# Reading a nanobody interface, change by change

The target is the ATP synthase epsilon chain from an unclassified Candidatus Omnitrophota bacterium: MSNFDLTVITPEGVIYDEKIDMVIVPGKEGGLGILSHHIPLISALKKGEIRIKKEEKRKKIEIEKGFMKVDKDGVEILIQTTVNSQQ

The starting nanobody, numbered sequentially like the target: QVQLQESGGGLVQAGGSLRLSCAASGSFSTNLYTDWDRQAPGKQRELVATILRDGSTNYADSVKGRFTISRDNAKNTVYLQMNSLKPEDTAVYYCNADIEMRSGKINEYWGQGTQVTVSS

Predicted complex (target, then binder):
């Protein structure tokens, strides 16, 4: 099964950096799915979830907005996350 | 609201063929991808094949060249054509999809599974 690198970055730093099988993102014009060897793509992201599939593992990252860049080496996503009040 | 329904499983002799179907029903905007996964007794579930909305596909190395995933958009149905079946292909096969609702919300759905048994 072909895979690719995914890096998810916030203003506070990198929160995800692994090889994965598929990522689904909430693009401004609708959901987008990315597999390995996808053609170059740039997309703005709206509020929703980044959905990550790696083998049998599934992970979701909630976002307020962001930006995705796809190139030959992988996928880079810049996001702003939902702010929590935590002490 | 959305239901995935698998069909086409059964008993077949080694070397034979089966065609699995995964029909999506209900009210939704877009099927973003469909996977076929399988799970044999005592083993972890494994991804077999993927088809994205744009038609791009990916396959597990163990089935490459023998299995073909395809889609009929008019019927909201994804197929897995399984040729040259081996006893090692014996498993419960599940379809799985992320579906975008008309609201824009994306939800994951699984079918109930269909048994494929390949006898030697």
């Amino acid at each position: 099964m072909s895979n690719f690198d995914l890096t998810v970055i916030t203003p506070e730093g990198v929160i995800y950096d692994e090889k994965i099988d598929m990522v689904i993102v909430p693009g401004k014009e609708g959901g987008l799915g990315i597999l390995s060897h996808h053609i170059p793509l740039i997309s703005a992201l709206k509020k929703g979830e980044i959905r990550i599939k790696k083998e049998e593992k599934r992970k979701k990252i909630e976002i307020e907005k962001g930006f995705m860049k796809v190139d030959k080496d992988g996928v880079e996503i810049l996001i702003q996350t939902t702010v929590n009040s935590q002490q | 609201q959305v239901q995935l329904q698998e069909s086409g499983g059964g008993l077949v002799q080694a070397g034979g063929s089966l065609r699995l179907s995964c029909a999506a029903s209900g009210s939704f905007s877009t099927n973003l991808y469909t996977d076929w996964d399988r799970q044999a007794p005592g083993k972890q579930r494994e991804l077999v094949a993927t088809i994205l909305r744009d038609g791009s596909t990916n396959y597990a190395d163990s089935v490459k060249g023998r299995f073909t995933i395809s889609r009929d958009n008019a019927k909201n149905t994804v197929y897995l054509q399984m040729n040259s079946l081996k006893p090692e292909d014996t498993a419960v096969y599940y379809c799985n999809a992320d579906i975008e609702m008309r609201s824009g919300k994306i939800n994951e759905y699984w079918g109930q599974g269909t048994q494929v048994t390949v006898s030697s």

Every structure and outcome here is computed, and none has been confirmed by experiment.

## Mutant 1

Is predicted binding lower or higher after the binder changes Tyr59→Met + Asn107→Ser? Neither; it is essentially the same, and the starting design remains the incumbent. Position 59 in CDR2 only grazes target Met1, and 107 in CDR3 only grazes target Arg51, before and after. Such marginal contacts probably leave little to lose.

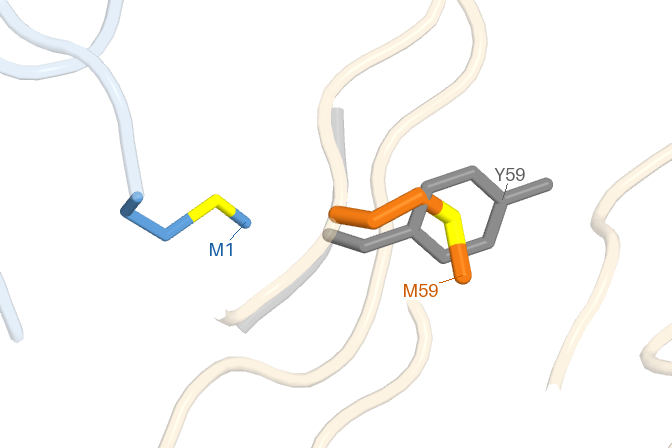
Tyr59→Met near target Met1, with the old side chain gray, the new one orange and the target blue. Throughout, dashed lines are the polar contacts of just the one model drawn; the text goes by what most predictions agree on, which may be fewer bonds.

## Mutant 2

Would you call Tyr59→Arg + Asp98→Gly favourable? No, it is predicted to be unfavourable. Asp98 in CDR3 forms a salt bridge with target Arg51, whereas neither new residue keeps a steady contact. The pose shifts, and binder Leu32 leaves target Gly31. The missing charge pair is the likelier cause.

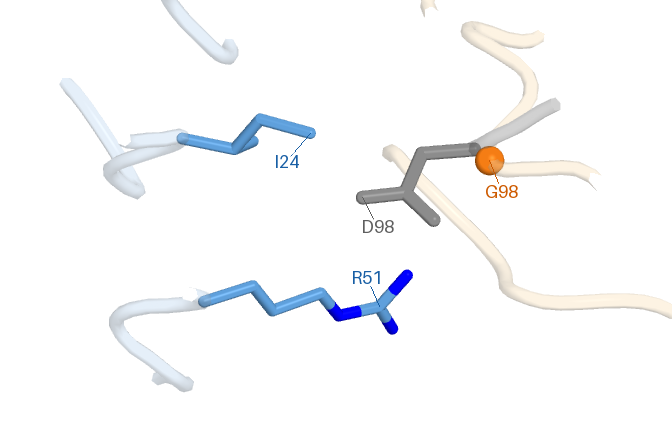
Asp98→Gly with target Ile24 and Arg51.

## Mutant 3

What is the verdict on Tyr33→Met + Arg53→Phe? Neutral, as modelled, so the incumbent stays. In CDR1, Met33 preserves the tyrosine's packing against target Met22 and Ile24 but gives up its hydrogen bond to target Lys53. In CDR2, Phe53 drops the arginine's bond to the target Gly31 backbone. Both bonds seem dispensable, although new packing between binder Trp110 and target Arg58 may compensate.

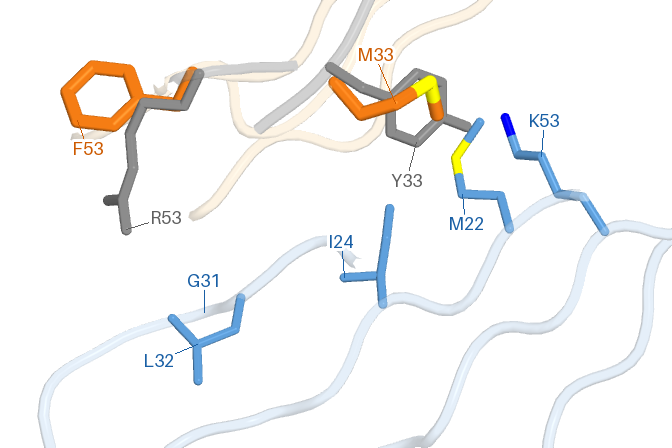
Tyr33→Met + Arg53→Phe with target Met22, Ile24, Gly31, Leu32 and Lys53.

## Mutant 4

Should we expect Ser56→Ala + Asn96→Pro to gain binding? No, it is predicted to lose binding. Position 56 in CDR2 brushes target Leu35 either way. Asn96 in CDR3 hydrogen-bonds to target Lys53, which proline's side chain cannot do, and binder Tyr33 loses its bond there too. Position 96 may need a polar group.

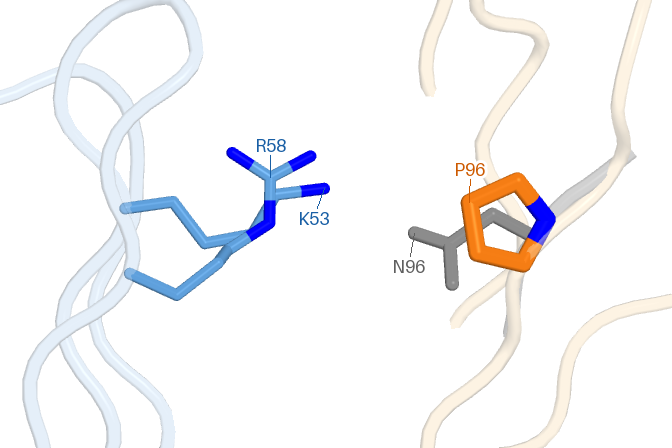
Asn96→Pro with target Lys53 and Arg58.

## Mutant 5

Is Asp54→Asn + Asn107→Ser expected to increase affinity? Yes, an increase is expected, and this mutant becomes the incumbent. Position 54 in CDR2 sheds a negative charge but still only skims target His38, as 107 skims target Arg51. The contacts do not explain the gain.

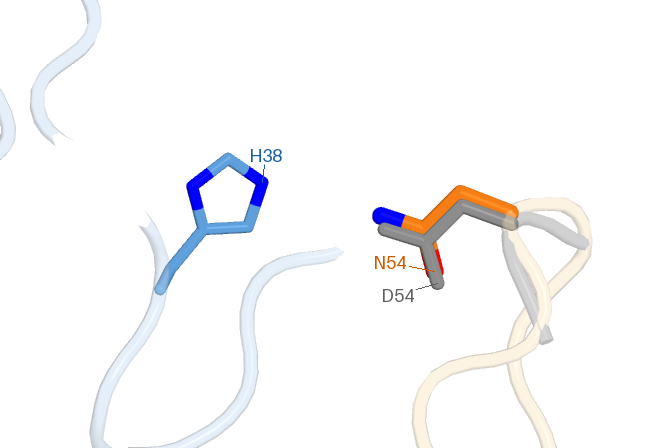
Asp54→Asn beside target His38.

## Mutant 6

Does Tyr59→Phe + Asp98→Val bind less well than the incumbent? Yes, far less well in the prediction. Valine trades the salt bridge to target Arg51 for faint contact with that residue and Ile24. The pose shifts, leaving Phe59 near target Glu56. Both mutants lacking Asp98 have suffered, suggesting that its charge matters.

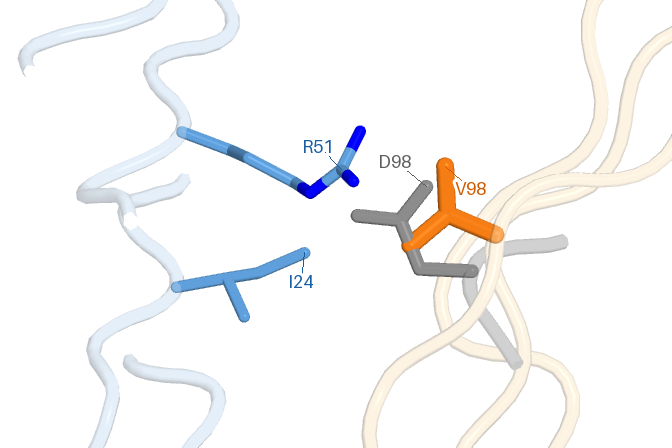
Asp98→Val with target Ile24 and Arg51.

## Mutant 7

Does Tyr59→Asp + Asn96→Tyr lower or raise predicted binding? It lowers it. Asp59 stays marginal to target Met1. Tyr96 abandons target Lys53 to lie against and hydrogen-bond with target Arg58, while binder Glu108 switches its salt bridge from Arg58 to target Arg51. Polarity alone seems insufficient at 96; perhaps the ring is too bulky.

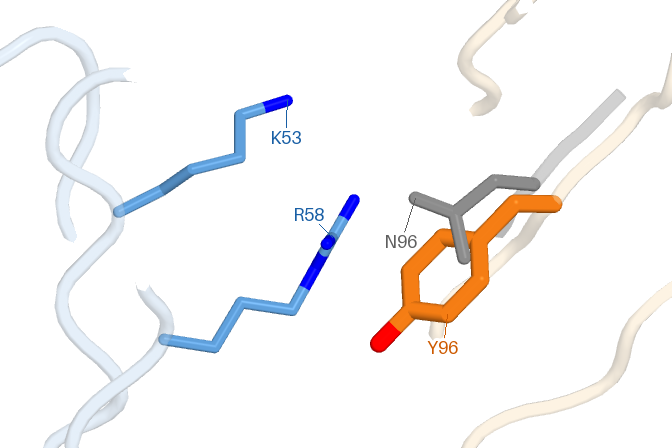
Asn96→Tyr with target Lys53 and Arg58.

## Mutant 8

Is Asn54→Asp + Ile106→Val a favourable pair? It is predicted to be neither favourable nor harmful, so we keep the incumbent. Val106 in CDR3 retains isoleucine's packing and backbone hydrogen bond with target Arg51, and a backbone bond needs no particular side chain. Asp54 remains peripheral to target His38, and its harmless return cautions against crediting Asn54 alone for mutant 5.

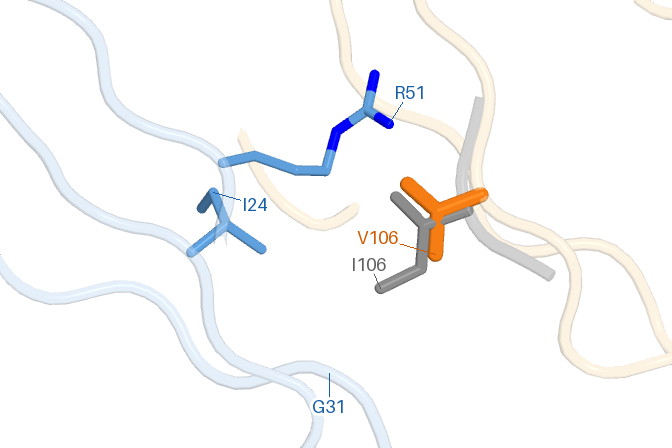
Ile106→Val with target Ile24, Gly31 and Arg51.

## Mutant 9

And the verdict on Asn96→Phe + Glu108→Phe? Strongly detrimental, by prediction. Phe96 loses the hydrogen bond to target Lys53 and finds no lasting partner. Phe108 in CDR3 rests against target Arg58, where glutamate made a salt bridge. Nonpolar rings probably serve this positively charged patch poorly.

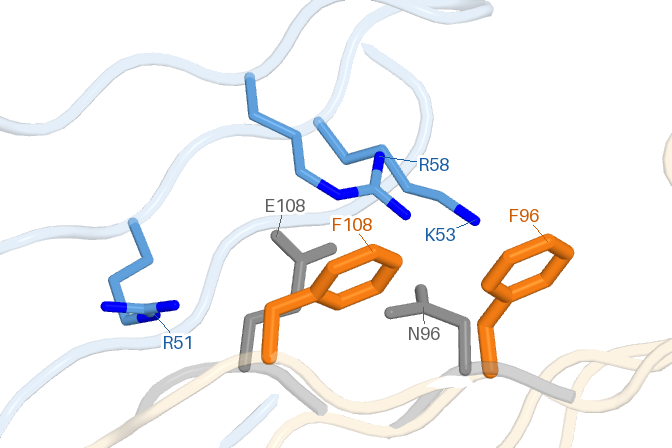
Asn96→Phe + Glu108→Phe with target Arg51, Lys53 and Arg58.

## Mutant 10

Does Asp35→Trp + Thr50→Met count as a gain of binding? No, a large loss is predicted. Met50 in CDR2 touches target Met22 and Leu35, just as threonine does. Trp35 in CDR1 replaces a salt bridge to target Lys53 with packing against Lys53 and Arg58, and binder Asn96 loses its hydrogen bond. Removing the acid is the stronger suspect.

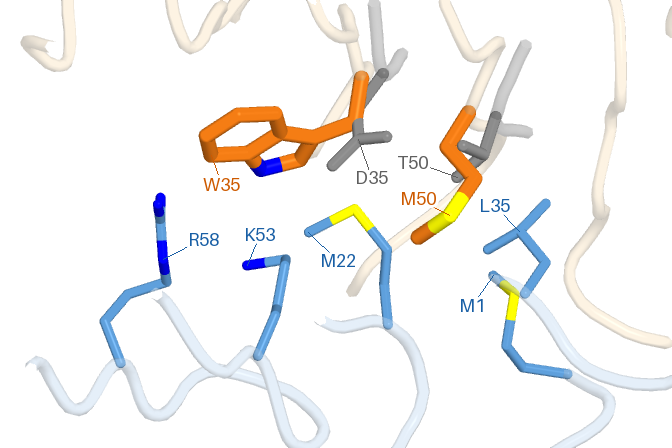
Asp35→Trp + Thr50→Met with target Met1, Met22, Leu35, Lys53 and Arg58.

## Mutant 11

Do we expect higher affinity from Thr57→Val + Asn58→Leu? No, a large decrease is expected. Both sit in CDR2, where 57 hardly reaches target Leu35 in either form. Asn58 lies against target Met1 and hydrogen-bonds to the target Ser2 backbone. Leucine keeps Met1 and adds Leu35 but cannot make that bond, which may anchor the target's N-terminus.

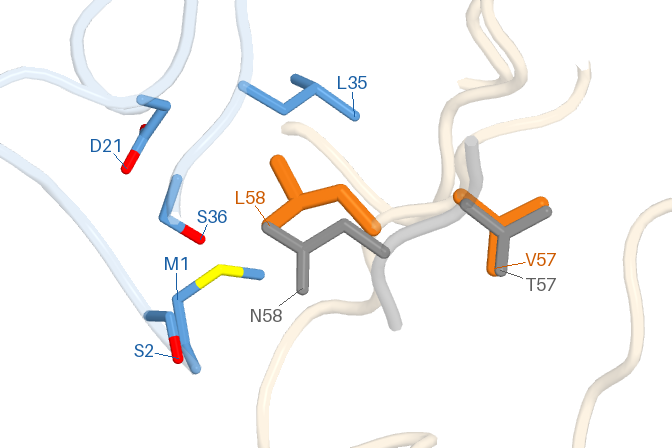
Thr57→Val + Asn58→Leu with target Met1, Ser2, Asp21, Leu35 and Ser36.

## Mutant 12

Is Leu32→Thr + Asp98→Gly a weaker binder than the incumbent? Yes, it is modelled as far weaker. Leu32 in CDR1 covers target Gly31, while the smaller threonine only grazes target Met22 in a different pose. The salt bridge from 98 to target Arg51 vanishes again, and both losses may contribute.

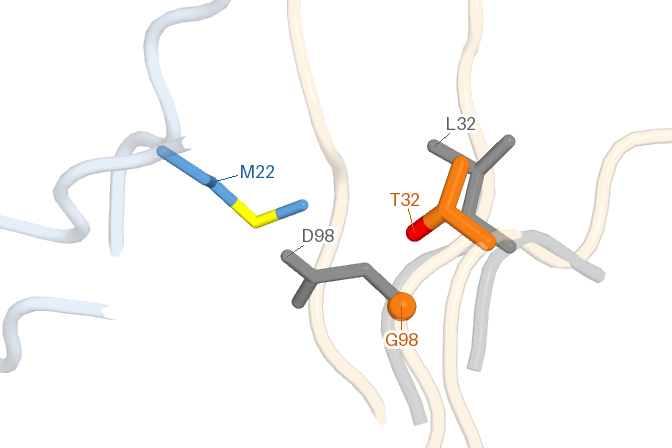
Leu32→Thr + Asp98→Gly near target Met22, with the old binder laid onto the new pose.

## Mutant 13

Is predicted binding lower or higher with Leu52→Ile + Asn58→Leu? Much lower. Leu52 in CDR2 spans target Gly33, Ile34 and Leu35, but isoleucine, branching closer to the backbone, reaches only Leu35. Leu58 again lacks the bond to target Ser2, so we cannot blame isoleucine alone.

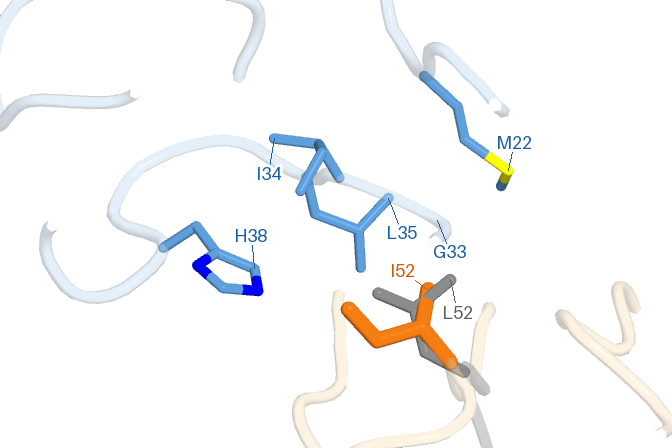
Leu52→Ile with target Met22, Gly33, Ile34, Leu35 and His38.

## Mutant 14

Could Asn58→Trp + Ser107→Asp be favourable? No, it is predicted to be very unfavourable. Asp107 remains at the fringe of target Arg51. Trp58 leaves target Met1 and Ser2 for Asp21, Met22 and Glu55, and binder Glu46 ends up near the like-charged target Glu56. Again, new packing apparently cannot replace asparagine's backbone bond.

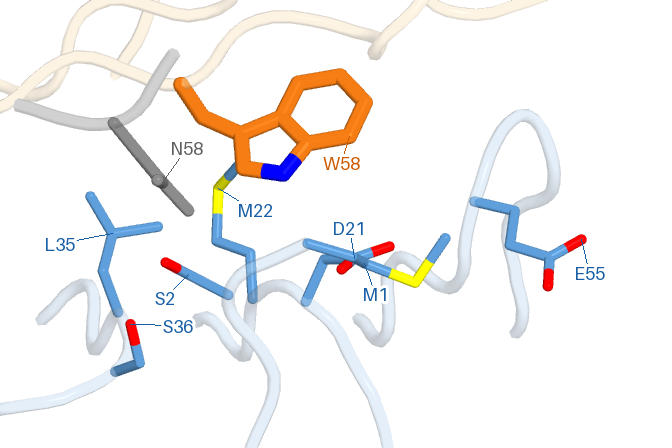
Asn58→Trp with target Met1, Ser2, Asp21, Met22, Leu35, Ser36 and Glu55.

## Mutant 15

How do you judge Leu52→Phe + Glu108→Asp? Strongly detrimental in the prediction. The incumbent uses these positions to cover target Gly33 to Leu35 and to pair with target Arg58. The mutant yields no reliable pose, so there are no new contacts to explain the loss.

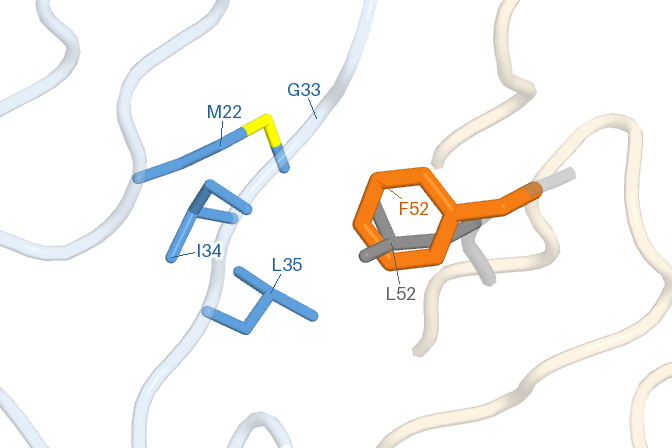
Leu52→Phe with target Met22, Gly33, Ile34 and Leu35.

## Mutant 16

Does Leu52→Pro + Glu108→Asp gain binding? No, it is predicted to lose heavily, and its placement is again uncertain. Proline might distort CDR2 beside target Gly33 to Leu35, but this mutant shares Asp108 with the previous one, so the cause remains open.

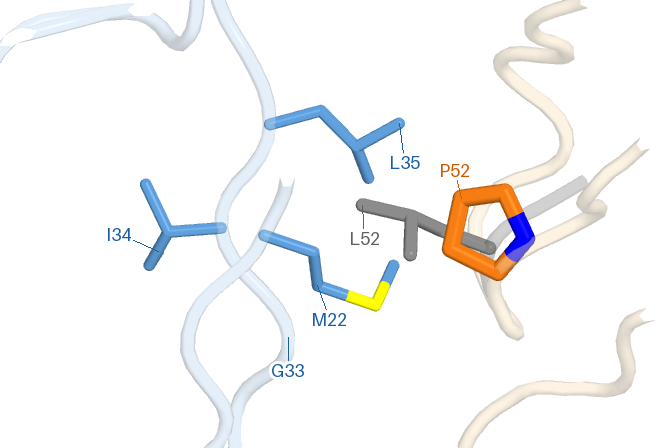
Leu52→Pro with target Met22, Gly33, Ile34 and Leu35.

## Mutant 17

Should Glu100→Gln + Lys105→Leu increase affinity? No, a decrease is expected. In CDR3, Gln100 keeps glutamate's hydrogen bond to the target Gly31 backbone, and 105 has no stable contact either way. Yet the pose shifts, pulling binder Leu32 off target Gly31 and binder Tyr33 off target Met22. The changed residues' own contacts do not tell us why.

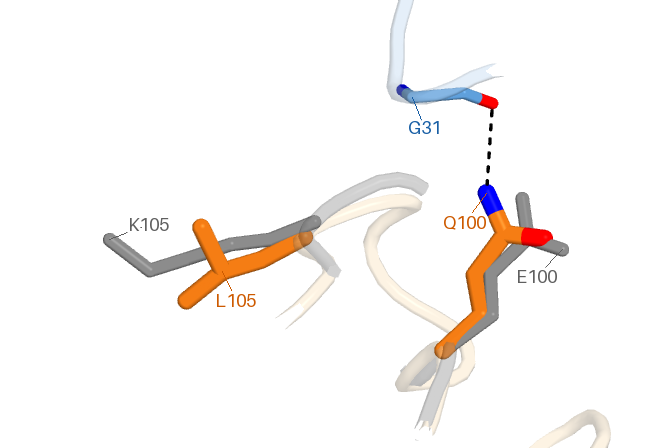
Glu100→Gln + Lys105→Leu near target Gly31, with the old binder laid onto the new pose.

## Mutant 18

Does Thr50→Phe + Glu108→Asp bind less well than the incumbent? No, it is predicted to bind better, and it takes over. Phe50 keeps target Met22 and Leu35 and also reaches Met1, plausibly filling a hydrophobic patch more fully. Asp108 leaves target Arg58 for salt bridges with Arg51 and Lys60. Binder Asp35 moves from target Lys53 to Arg58, joined by framework Asp37.

Either change could drive the gain. Since Asp108 is tolerated here, position 52 becomes the likelier source of trouble in mutants 15 and 16.

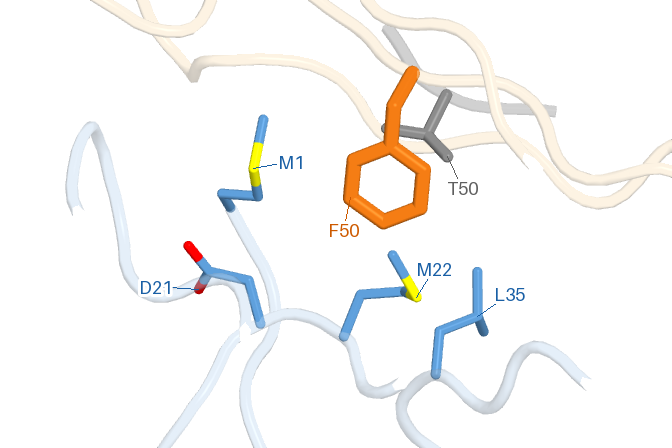
Thr50→Phe with target Met1, Asp21, Met22 and Leu35.

## Mutant 19

Is predicted binding lower or higher after Leu52→Tyr + Asn96→Gln? Higher, and both changes are kept. Tyr52 preserves leucine's current contacts with target Met22, Gly33 and Leu35 and adds a hydrogen bond to the Gly33 backbone. That bond, or having Phe50 nearby, may explain why tyrosine fares better than phenylalanine did. Asn96 by now hydrogen-bonds to target Arg58, and the longer glutamine both bonds to it and lies against it. Neither change is tested alone.

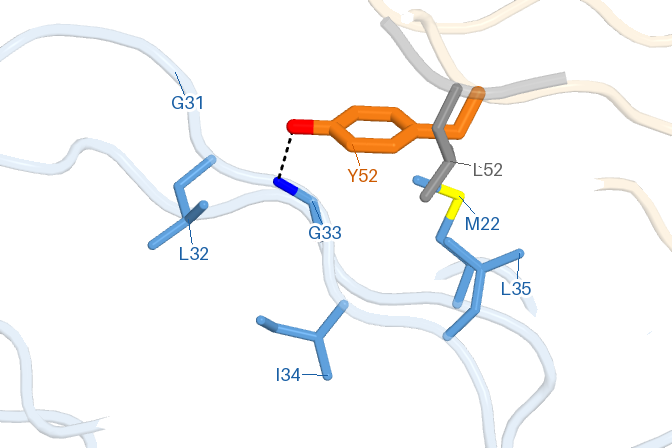
Leu52→Tyr with target Met22, Gly31, Leu32, Gly33, Ile34 and Leu35.

## What this target wants

The best design is mutant 19, which carries Thr50→Phe + Leu52→Tyr + Asp54→Asn + Asn96→Gln + Asn107→Ser + Glu108→Asp. Its interface is confidently modelled, and it is predicted to bind far better than the starting nanobody.

Its sequence is: QVQLQESGGGLVQAGGSLRLSCAASGSFSTNLYTDWDRQAPGKQRELVAFIYRNGSTNYADSVKGRFTISRDNAKNTVYLQMNSLKPEDTAVYYCQADIEMRSGKISDYWGQGTQVTVSS

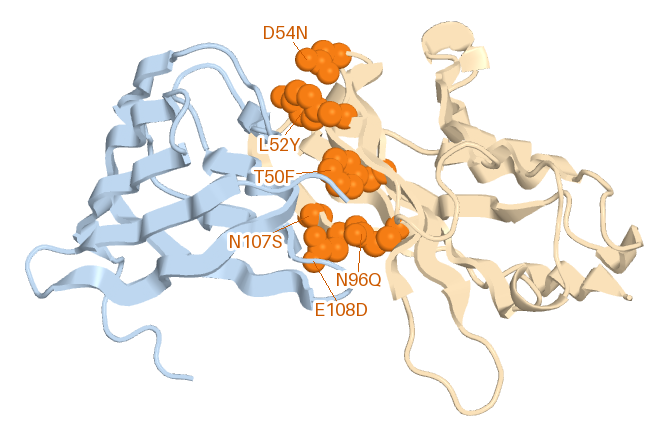
The final complex, with the target pale blue, the binder pale orange and side chains that differ from the start as orange spheres.

The predictions favour acids facing the target's basic patch: binder Asp35 and Asp37 at Arg58, Asp98 at Arg51 and Lys53, and Asp108 at Arg51 and Lys60. Beside them, binder position 96 does best with an amide.

Over the target's Met1, Met22, Ile24 and Leu35, they favour hydrophobic cover from binder Phe50, Tyr52 and Tyr33, with methionine tolerated at 33. They also favour retaining binder Leu32 against target Gly31, and hydrogen bonds to the target backbone, notably from Asn58 to Ser2 and Tyr52 to Gly33. Binder positions 54 and 107 appear more forgiving, and 106 accepts valine.

The changes to avoid, remembering that all were tried in pairs, are replacing the binder's acids at 35, 98 or 108 with nonpolar residues, putting proline or an aromatic ring at 96, using isoleucine, proline or phenylalanine at 52, and trading Asn58 for hydrophobic bulk.